# Point changes in a minibinder against a Shewanella N-acetyltransferase domain-containing protein

Target, an N-acetyltransferase domain-containing protein from Shewanella: MNFTQVKVAAINSIQWFFDDQKLDLMVGEVSDDDYKILCGGYGDLEWPWALSDIGNAENSISFCFKITGGKIPDGIAMGLFDTENETLSIYMIESFVRQNNTHPLSGRMVYFTLVSSLLFLEAFDGKTLHFVDPLNQDLEGYYKSFGFSEPYSYDGENIQSISIDDLRKSITDYN

Starting binder, 74 residues: SLLDELERLLDEAEAAEDPDEYFEEIVDVIDEIVDNAIEDYSLEERQRRRRLFKRAKAVFRGNEEGRKRMFGVR

Computed backbone of the complex, before any changes:
């Protein structure tokens, strides 16, 4: 199967989830225009550093999607799917609307990232989701509540992992 | 080169009693490397860049500002 076609199918599946939830939000890949906005200082994270490095990874398929209700992103998640070990690694998640309590992403950006990761993994026959370098111990505890492992060190990074089966169970239980 | 400069700063920061003294210099070099991302790096240089950015992230794991800017799973 063509990897480009499989990625489109995954994004369409994520969009169908959002439509089914009646969220009035669009899902798509991060565009060149989105990159320019991020280079202008939008958000709290060093998105230009992360996005400029995404093409340097071998044997990997980019997982980099936005959620938006308009022309600029309301949330972005970035990761890489390693085709050899069948693992999706998420490196950055940001909600740009955290202060807006009425926005559908408020308090739910991690959950929507998990759903999106599951749908991506299912499309690519992936096995594992990694969260790479969680910000702090409170967030590590929060991810454990979704069924992620204890954090561990691997190749200079601090990793929490979850199998696709446990991820699917966790998402089902969340609802 | 910028990658050589980054590596030198990381070597010094990793050996330092207070790595945070190197934070601004390392951030400035990384910003310059990113600004020059249009340059046509060889595969080996691109792999080296990825390793050096990972080292920078690890050096600043204990730095609150660095964590907020670089550690994005939140």
């Amino acid at each position: 199967m063509n990897f480009t076609q499989v990625k489109v199918a995954a994004i369409n599946s994520i969009q169908w989830f959002f439509d089914d939830q009646k969220l009035d939000l669009m899902v798509g890949e991060v565009s060149d225009d989105d990159y320019k906005i991020l280079c202008g200082g939008y958000g709290d994270l060093e998105w230009p550093w992360a996005l400029s490095d995404i093409g340097n990874a071998e044997n990997s398929i980019s997982f980099c999607f936005k959620i938006t209700g308009g022309k600029i992103p309301d949330g972005i998640a970035m990761g890489l799917f390693d085709t050899e070990n069948e693992t999706l690694s998420i490196y950055m998640i940001e909600s740009f609307v955290r202060q807006n309590n009425t926005h559908p992403l408020s308090g739910r950006m991690v959950y929507f990232t998990l759903v999106s990761s599951l749908l991506f993994l299912e499309a690519f026959d992936g096995k594992t989701l990694h969260f790479v370098d969680p910000l702090n111990q409170d967030l590590e505890g929060y991810y454990k509540s979704f069924g992620f492992s204890e954090p561990y060190s691997y190749d200079g990074e601090n990793i929490q992992s979850i199998s696709i089966d446990d991820l699917r169970k966790s998402i089902t239980d969340y609802n | 080169s910028l990658l050589d400069e980054l590596e030198r700063l990381l070597d010094e920061a990793e050996a330092a009693e207070d790595p945070d003294e190197y934070f601004e210099e390392i951030v400035d070099v990384i910003d310059e490397i990113v600004d020059n991302a249009i340059e046509d790096y060889s595969l080996e240089e691109r792999q080296r860049r990825r390793r050096l950015f990972k080292r920078a992230k690890a050096v600043f794991r204990g730095n609150e500002e660095g964590r907020k800017r670089m550690f994005g799973v939140r």

The site had two neighbouring parts. Binder helices 2 to 4 lay against a largely acidic stretch of the target from E46 to E58, which included W49, and reached target D133, D155 and E157. The binder's tail ran past target Y91, I93, P134, L135 and Y143. All structures, and all verdicts on whether binding rose, fell or held, came from computation rather than experiment.

## 1. I30T and R50H

Binder I30, in helix 2, rested on target W49. Binder R50, in helix 3, lay against target D53 and A57 and formed a salt bridge with D53. The mutant ranked worse than the starting design, which remained the running best. It could not be placed reliably on the target, and neither change could be blamed individually.

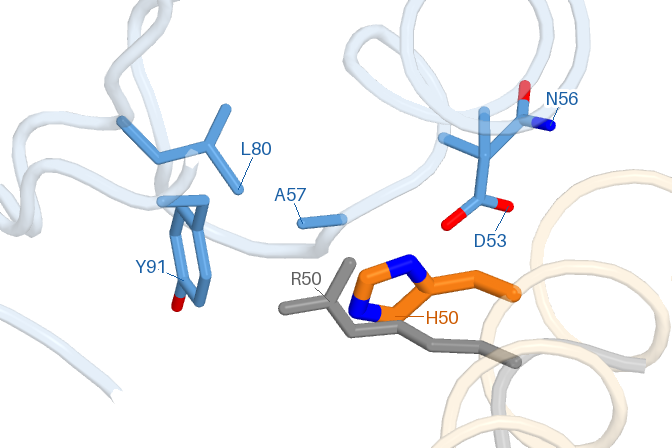
R50H near target D53, N56 and A57, with the old side chain in gray, the new one in orange and target residues in blue. Dashes in these pictures mark polar contacts in a single prediction; only those that persist from model to model count as bonds in the text.

## 2. K54Y

Binder K54, in helix 3, paired with target D155 and leaned on E157. The tyrosine mutant was a poorer predicted binder and was dropped. Its binding mode was uncertain; a bulky aromatic ring may have fitted badly between these acidic residues.

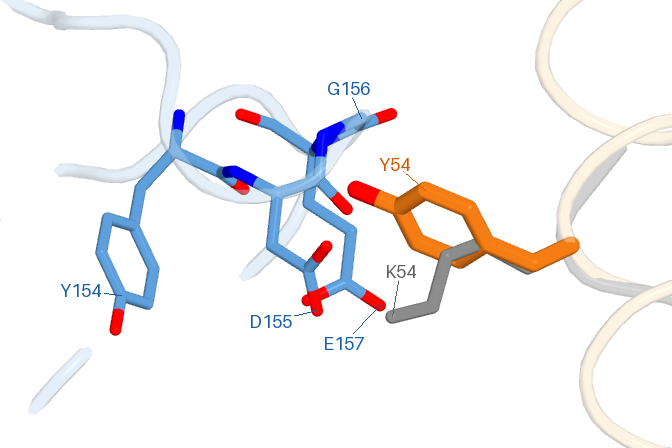
K54Y, overlaid on the earlier design's pose, beside target D155 and E157.

## 3. D31M, R50H and K68R

Binder D31, in helix 2, hydrogen-bonded to target W49 but sat near the like-charged E46. Binder R50 paired with target D53, while K68, in helix 4, only grazed target D44, L45 and L135. This mutant scored above the start and became the running best.

M31 brushed target E46, and R68 remained peripheral. H50 hydrogen-bonded to target D53 and packed against it, N56 and A57. Binder F53 gained contact with target W49 and D53, while binder V27 and V34 left W49. Removing the repulsion with E46 plausibly helped, although no single change could be credited.

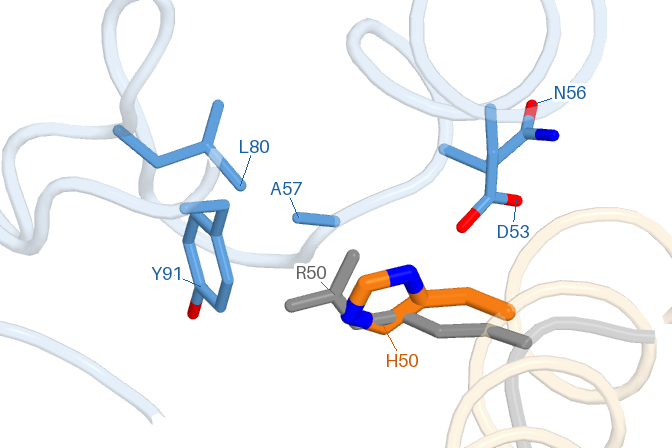
R50H with target D53, N56 and A57.

## 4. H50L, F53R and R67S

Binder H50 hydrogen-bonded to target D53, and binder F53, also in helix 3, covered target W49 and D53. Binder R67, in helix 4, bonded to the backbone of target L135. The mutant ranked far worse and was discarded. No dependable pose emerged, perhaps because polar bonds and aromatic packing were disturbed together.

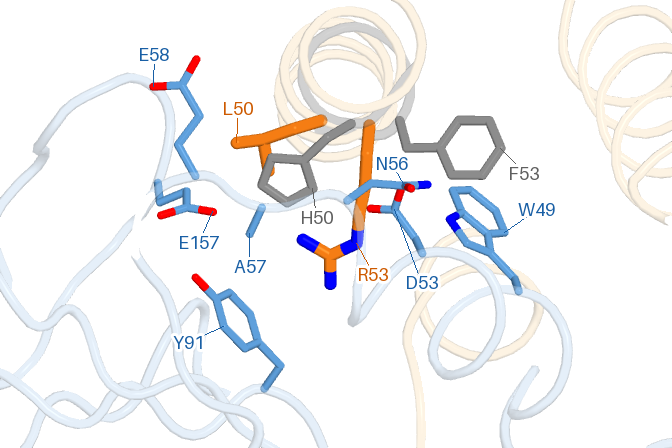
F53R and H50L, overlaid on the earlier design's pose, near target W49, D53 and N56.

## 5. R49K

Binder R49, in helix 3, hydrogen-bonded to target S52. Lysine was predicted to weaken binding and was not adopted here. K49 bonded to the backbone of S52, and binder Q47 lost its packing against target E58. These small shifts offered no clear explanation.

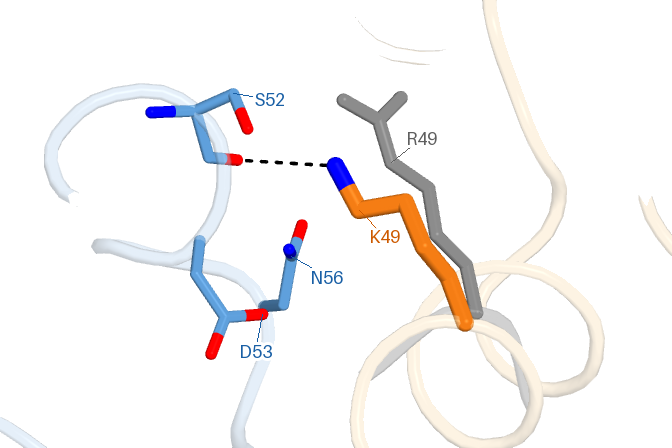
R49K beside target S52, D53 and N56.

## 6. R61Y, R69F and R74E

Binder R61, in helix 3, formed a salt bridge with target D133, and R69, in helix 4, formed one with target E46. The binder's terminal R74 lay on target L135 and bonded through its backbone to Y143. The mutant scored far below the running best and was rejected. It had no trustworthy pose. Removing three positive charges and adding a negative one probably suited the acidic surface poorly.

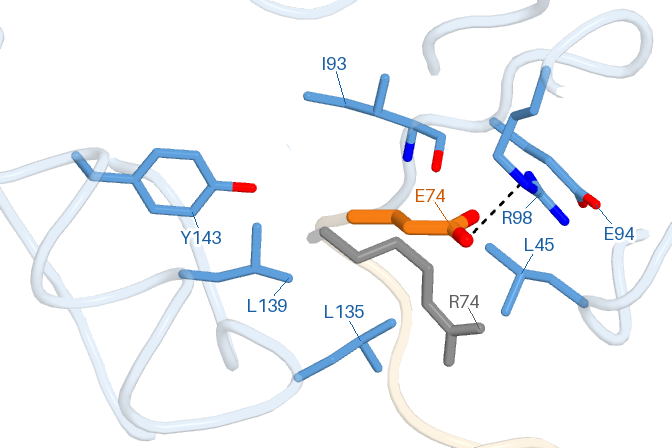
R74E near target L135, L139 and Y143.

## 7. I30T

Binder I30 packed against the indole ring of target W49. With threonine there, the design ranked better and took over as the running best. T30 made only slight contact with W49, but binder V34 and K57 now met that ring, while binder A56 left it. The smaller side chain may have let the helices settle differently around the tryptophan. Both changes from mutant 1 were now present, so their effect apparently depended on the surrounding sequence.

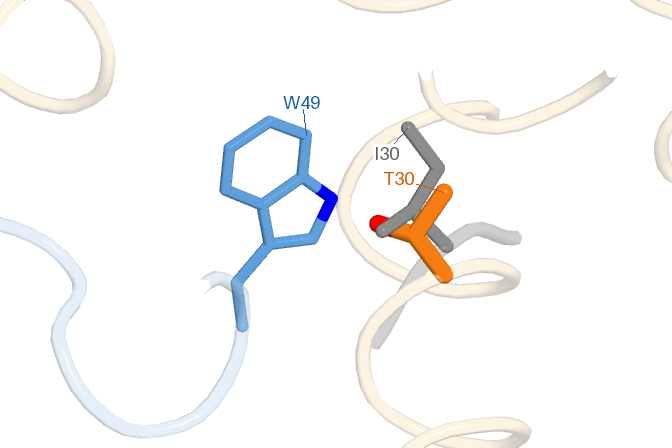
I30T next to target W49.

## 8. V34I and F53H

Binder V34, in helix 2, nestled against target P48, W49 and S52, and binder F53 also lay on W49. The result was a much poorer predicted binder, which was set aside. Its placement was unresolved. Crowding by isoleucine, the greater polarity of histidine, or both may have spoiled the packing around W49.

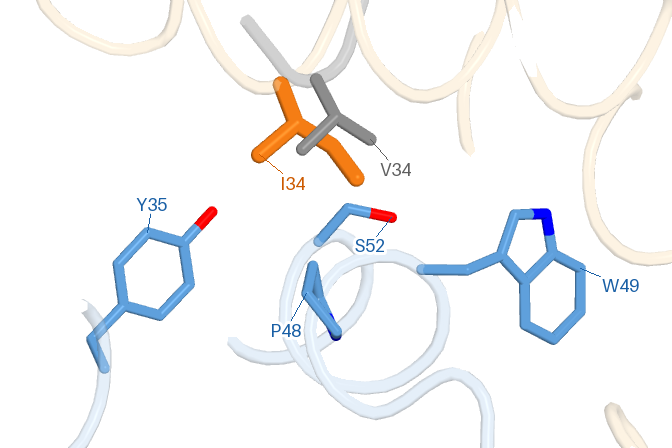
V34I among target Y35, P48, W49 and S52.

## 9. K54R

Binder K54 made a salt bridge with target D155 and packed against E157. The arginine mutant ranked worse, leaving the running best unchanged. Yet R54 formed salt bridges with both acids and bonded to the D155 backbone. The contacts did not explain the decline, although this and K54Y were both consistent with a position that disfavoured bulk.

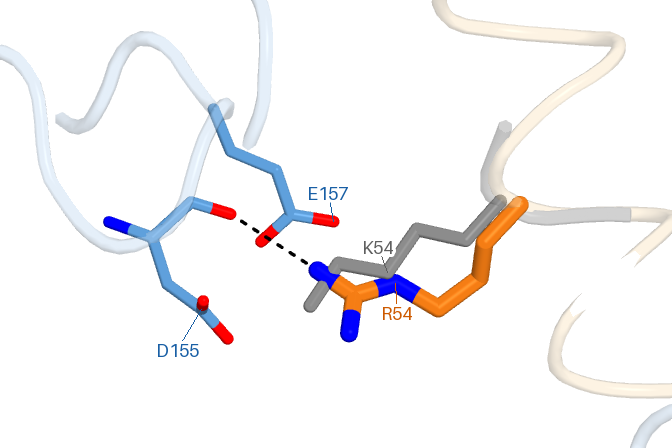
R54 in place of K54, beside target D155 and E157.

## 10. R69N and R74Q

Binder R69 held target E46 by a salt bridge and a bond between backbones, while binder R74 contacted target L135 and Y143. The changes were predicted to weaken binding greatly and were not kept. The complex could not be modelled with confidence. As in mutant 6, lost positive charge was a plausible cause, but the two positions were not separated.

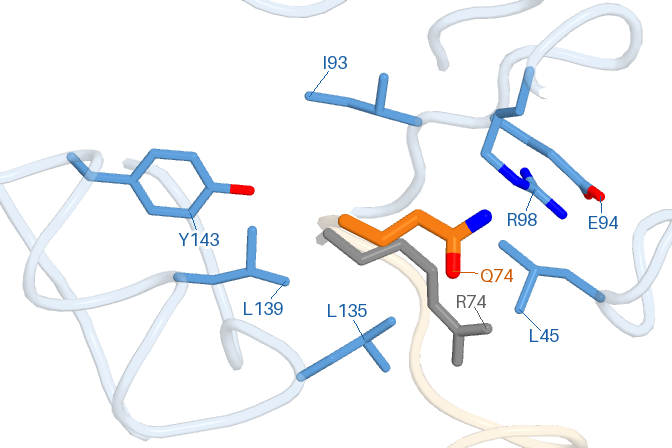
R74Q near target L135, L139 and Y143.

## 11. S42T and R49K

Binder S42, in a loop, had no persistent target contact. Binder R49 by now packed against target S52, hydrogen-bonded to it and paired with target D53. The mutant scored above the running best and replaced it.

T42 likewise had no lasting contact, and K49 reproduced the arginine's interactions. Elsewhere, binder T30 gained a hydrogen bond to target W49, binder I38 met target S52, and binder L43 met target E58 as binder Q47 left it. Since R49K alone had ranked worse earlier, the gain may have reflected S42T, the intervening I30T, or a joint adjustment of the helices.

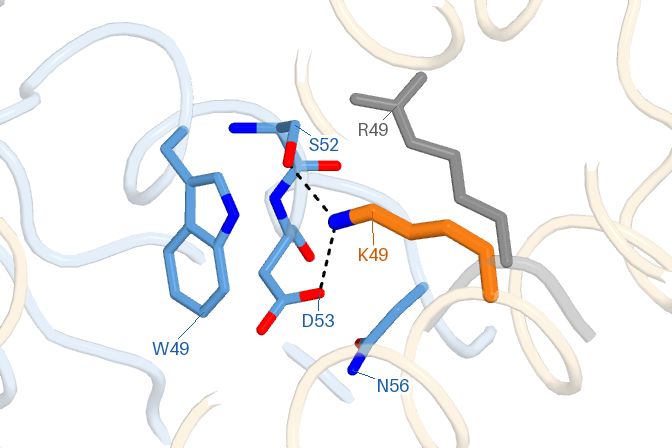
R49K with target W49, S52, D53 and N56.

## 12. V34M and R69T

Binder V34 sat against target P48 and S52, and binder R69 was paired with target E46. This combination ranked far worse and was abandoned. No credible pose was obtained. It repeated two features of earlier losing mutants, a larger residue at binder position 34 and an uncharged one at 69, and either could have been responsible.

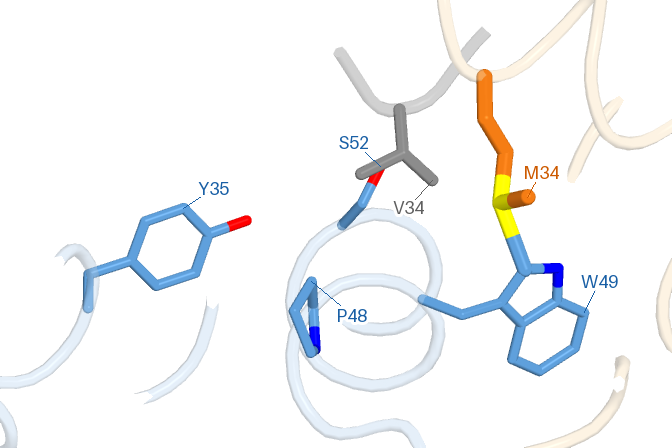
V34M among target Y35, P48, W49 and S52.

## 13. H50Y

Binder H50 packed against target D53 and N56 and hydrogen-bonded to both. Tyrosine scored below the running best, so histidine stayed. Y50 retained only packing against D53, and binder R46 exchanged its bond to the target I54 backbone for contact with N56. The compact imidazole probably placed its polar atoms better than the longer phenol could.

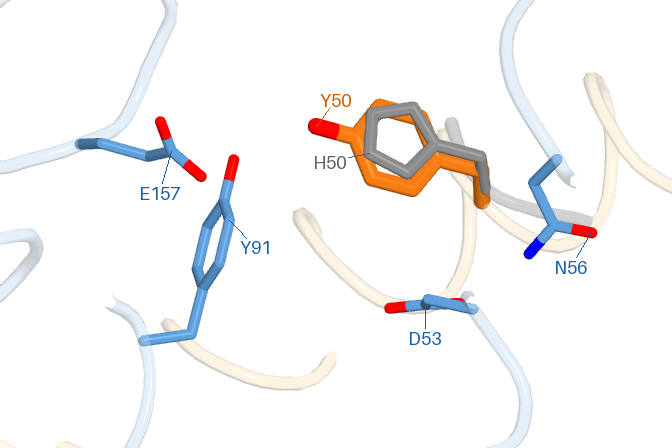
H50Y near target D53, N56, Y91 and E157.

## 14. F53L and R67N

Binder F53 rested on target W49, while binder R67 touched target L135 and bonded to its backbone. The mutant was a far poorer predicted binder and went no further. Its pose was undetermined. Leucine may have covered the tryptophan less well than phenylalanine, though R67N could also have contributed.

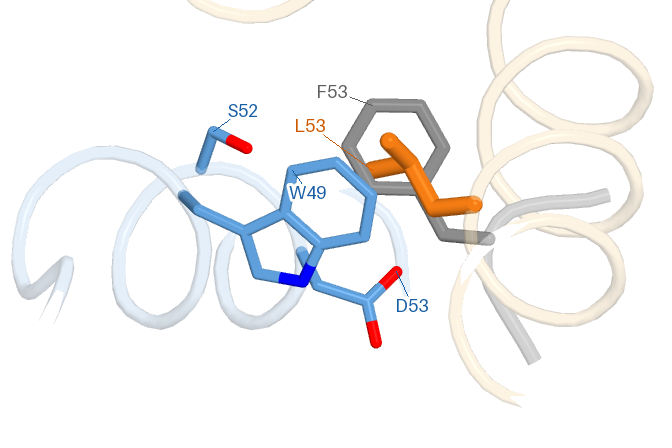
F53L facing target W49, S52 and D53.

## 15. R69K and M70F

Binder R69 paired with target E46, and its helix 4 neighbour M70 packed against target E46 and W49. The changes were predicted to strengthen binding, and both entered the running best. K69 preserved the salt bridge and backbone bond to E46, and F70 contacted the same residues as methionine had. Binder R67 lost its hold on target L135. A rigid aromatic ring beside W49, with the neighbouring charge retained, may have accounted for the gain, but neither change was tested alone.

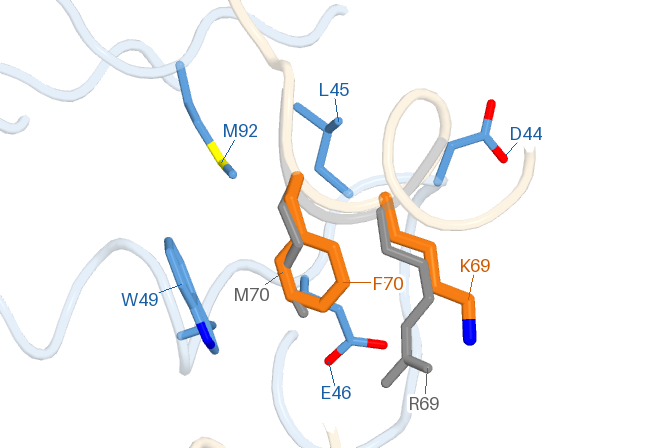
R69K and M70F near target L45, E46 and W49.

## 16. F53L and G72I

Binder F53 lay on target W49, and G72, in the binder's tail, made a backbone-to-backbone hydrogen bond with target I93. The mutant fell far below the running best and was not retained. No reliable binding mode was found. F53L was shared with mutant 14, which raised suspicion of it, but a branched side chain could also have distorted the tail.

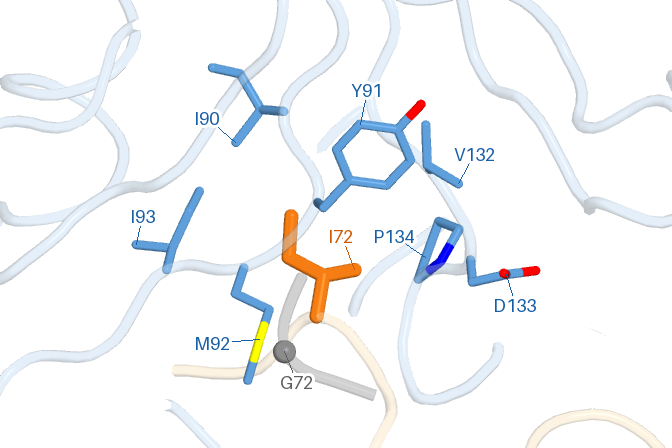
G72I near target Y91, M92, I93 and P134.

## 17. L43P, F60L and G72R

In binder helix 3, L43 packed against target A57 and E58, and F60 against target W49. Binder G72 bonded to the target I93 backbone. The mutant ranked far worse and was also discarded. P43 had no stable contact, L60 scarcely reached W49, and R72 lay on target L45 without the bond to I93. Binder V34 also lost contact with W49. Losses across the interface probably added up, and proline may have disturbed the helix.

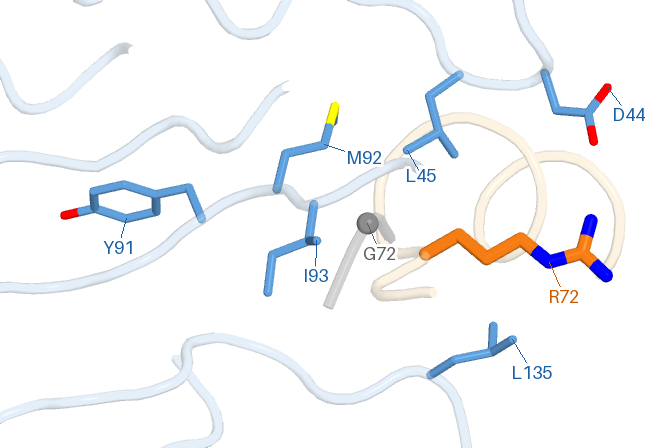
G72R near target D44, L45 and I93.

## 18. K54N and R67Q

Binder K54 formed a salt bridge and a backbone contact with target D155 and leaned on E157, whereas binder R67 now only skimmed target L135. The mutant scored about level with the running best and did not replace it. N54 hydrogen-bonded to target E157, and Q67 packed against L135. Binder H50 traded target N56 for E157, and binder R61 gained bonds to the backbone of target P134 and L135. These new contacts may have offset the lost salt bridge.

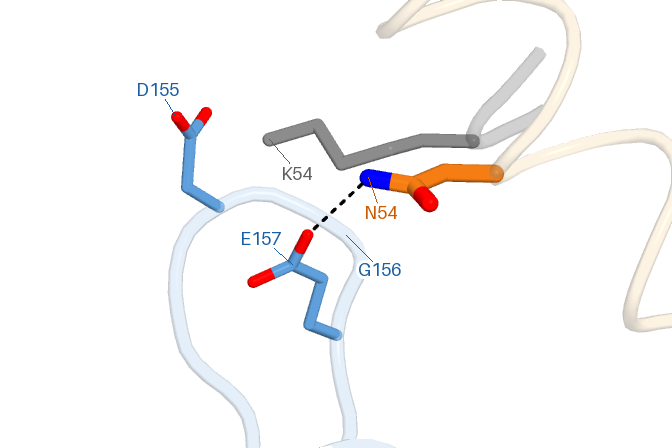
K54N beside target D155, G156 and E157.

## Final design and the target's preferences

The overall best was mutant 15, which carried I30T, D31M, S42T, R49K, R50H, K68R, R69K and M70F. It ranked far better than the start, with a confidently predicted interface.

Final sequence: SLLDELERLLDEAEAAEDPDEYFEEIVDVTMEIVDNAIEDYTLEERQRKHRLFKRAKAVFRGNEEGRRKFFGVR

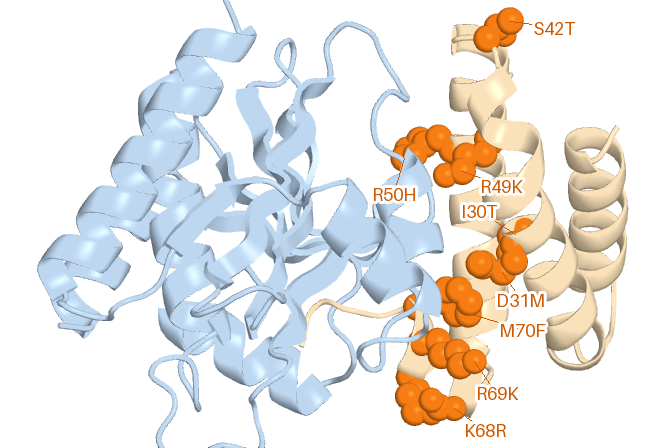
The whole final complex, with the target in pale blue, the binder in pale orange and side chains that differ from the start as orange spheres.

The predictions favoured enclosing target W49 with binder phenylalanines at 53, 60 and 70, a compact valine at 34, an uncharged methionine at 31 and a small, hydrogen-bonding threonine at 30. Around this core they favoured positive charges facing target acids: binder K49 opposite D53, K57 and R61 opposite D133, and K69 opposite E46. Binder position 50 suited histidine, which bonded to target D53 and N56. Position 54 accepted lysine, or asparagine alongside R67Q. In the binder's tail, G72 and V73 paired with the target backbone at I93 and L135, and V73 packed among target Y91, F131, P134 and Y143.

The predictions argued against tyrosine at binder position 50, and tyrosine or arginine at 54. On evidence from combined changes only, they also discouraged enlarging V34, replacing F53 or G72, removing the positive charge at 69, and placing an acid near target E46.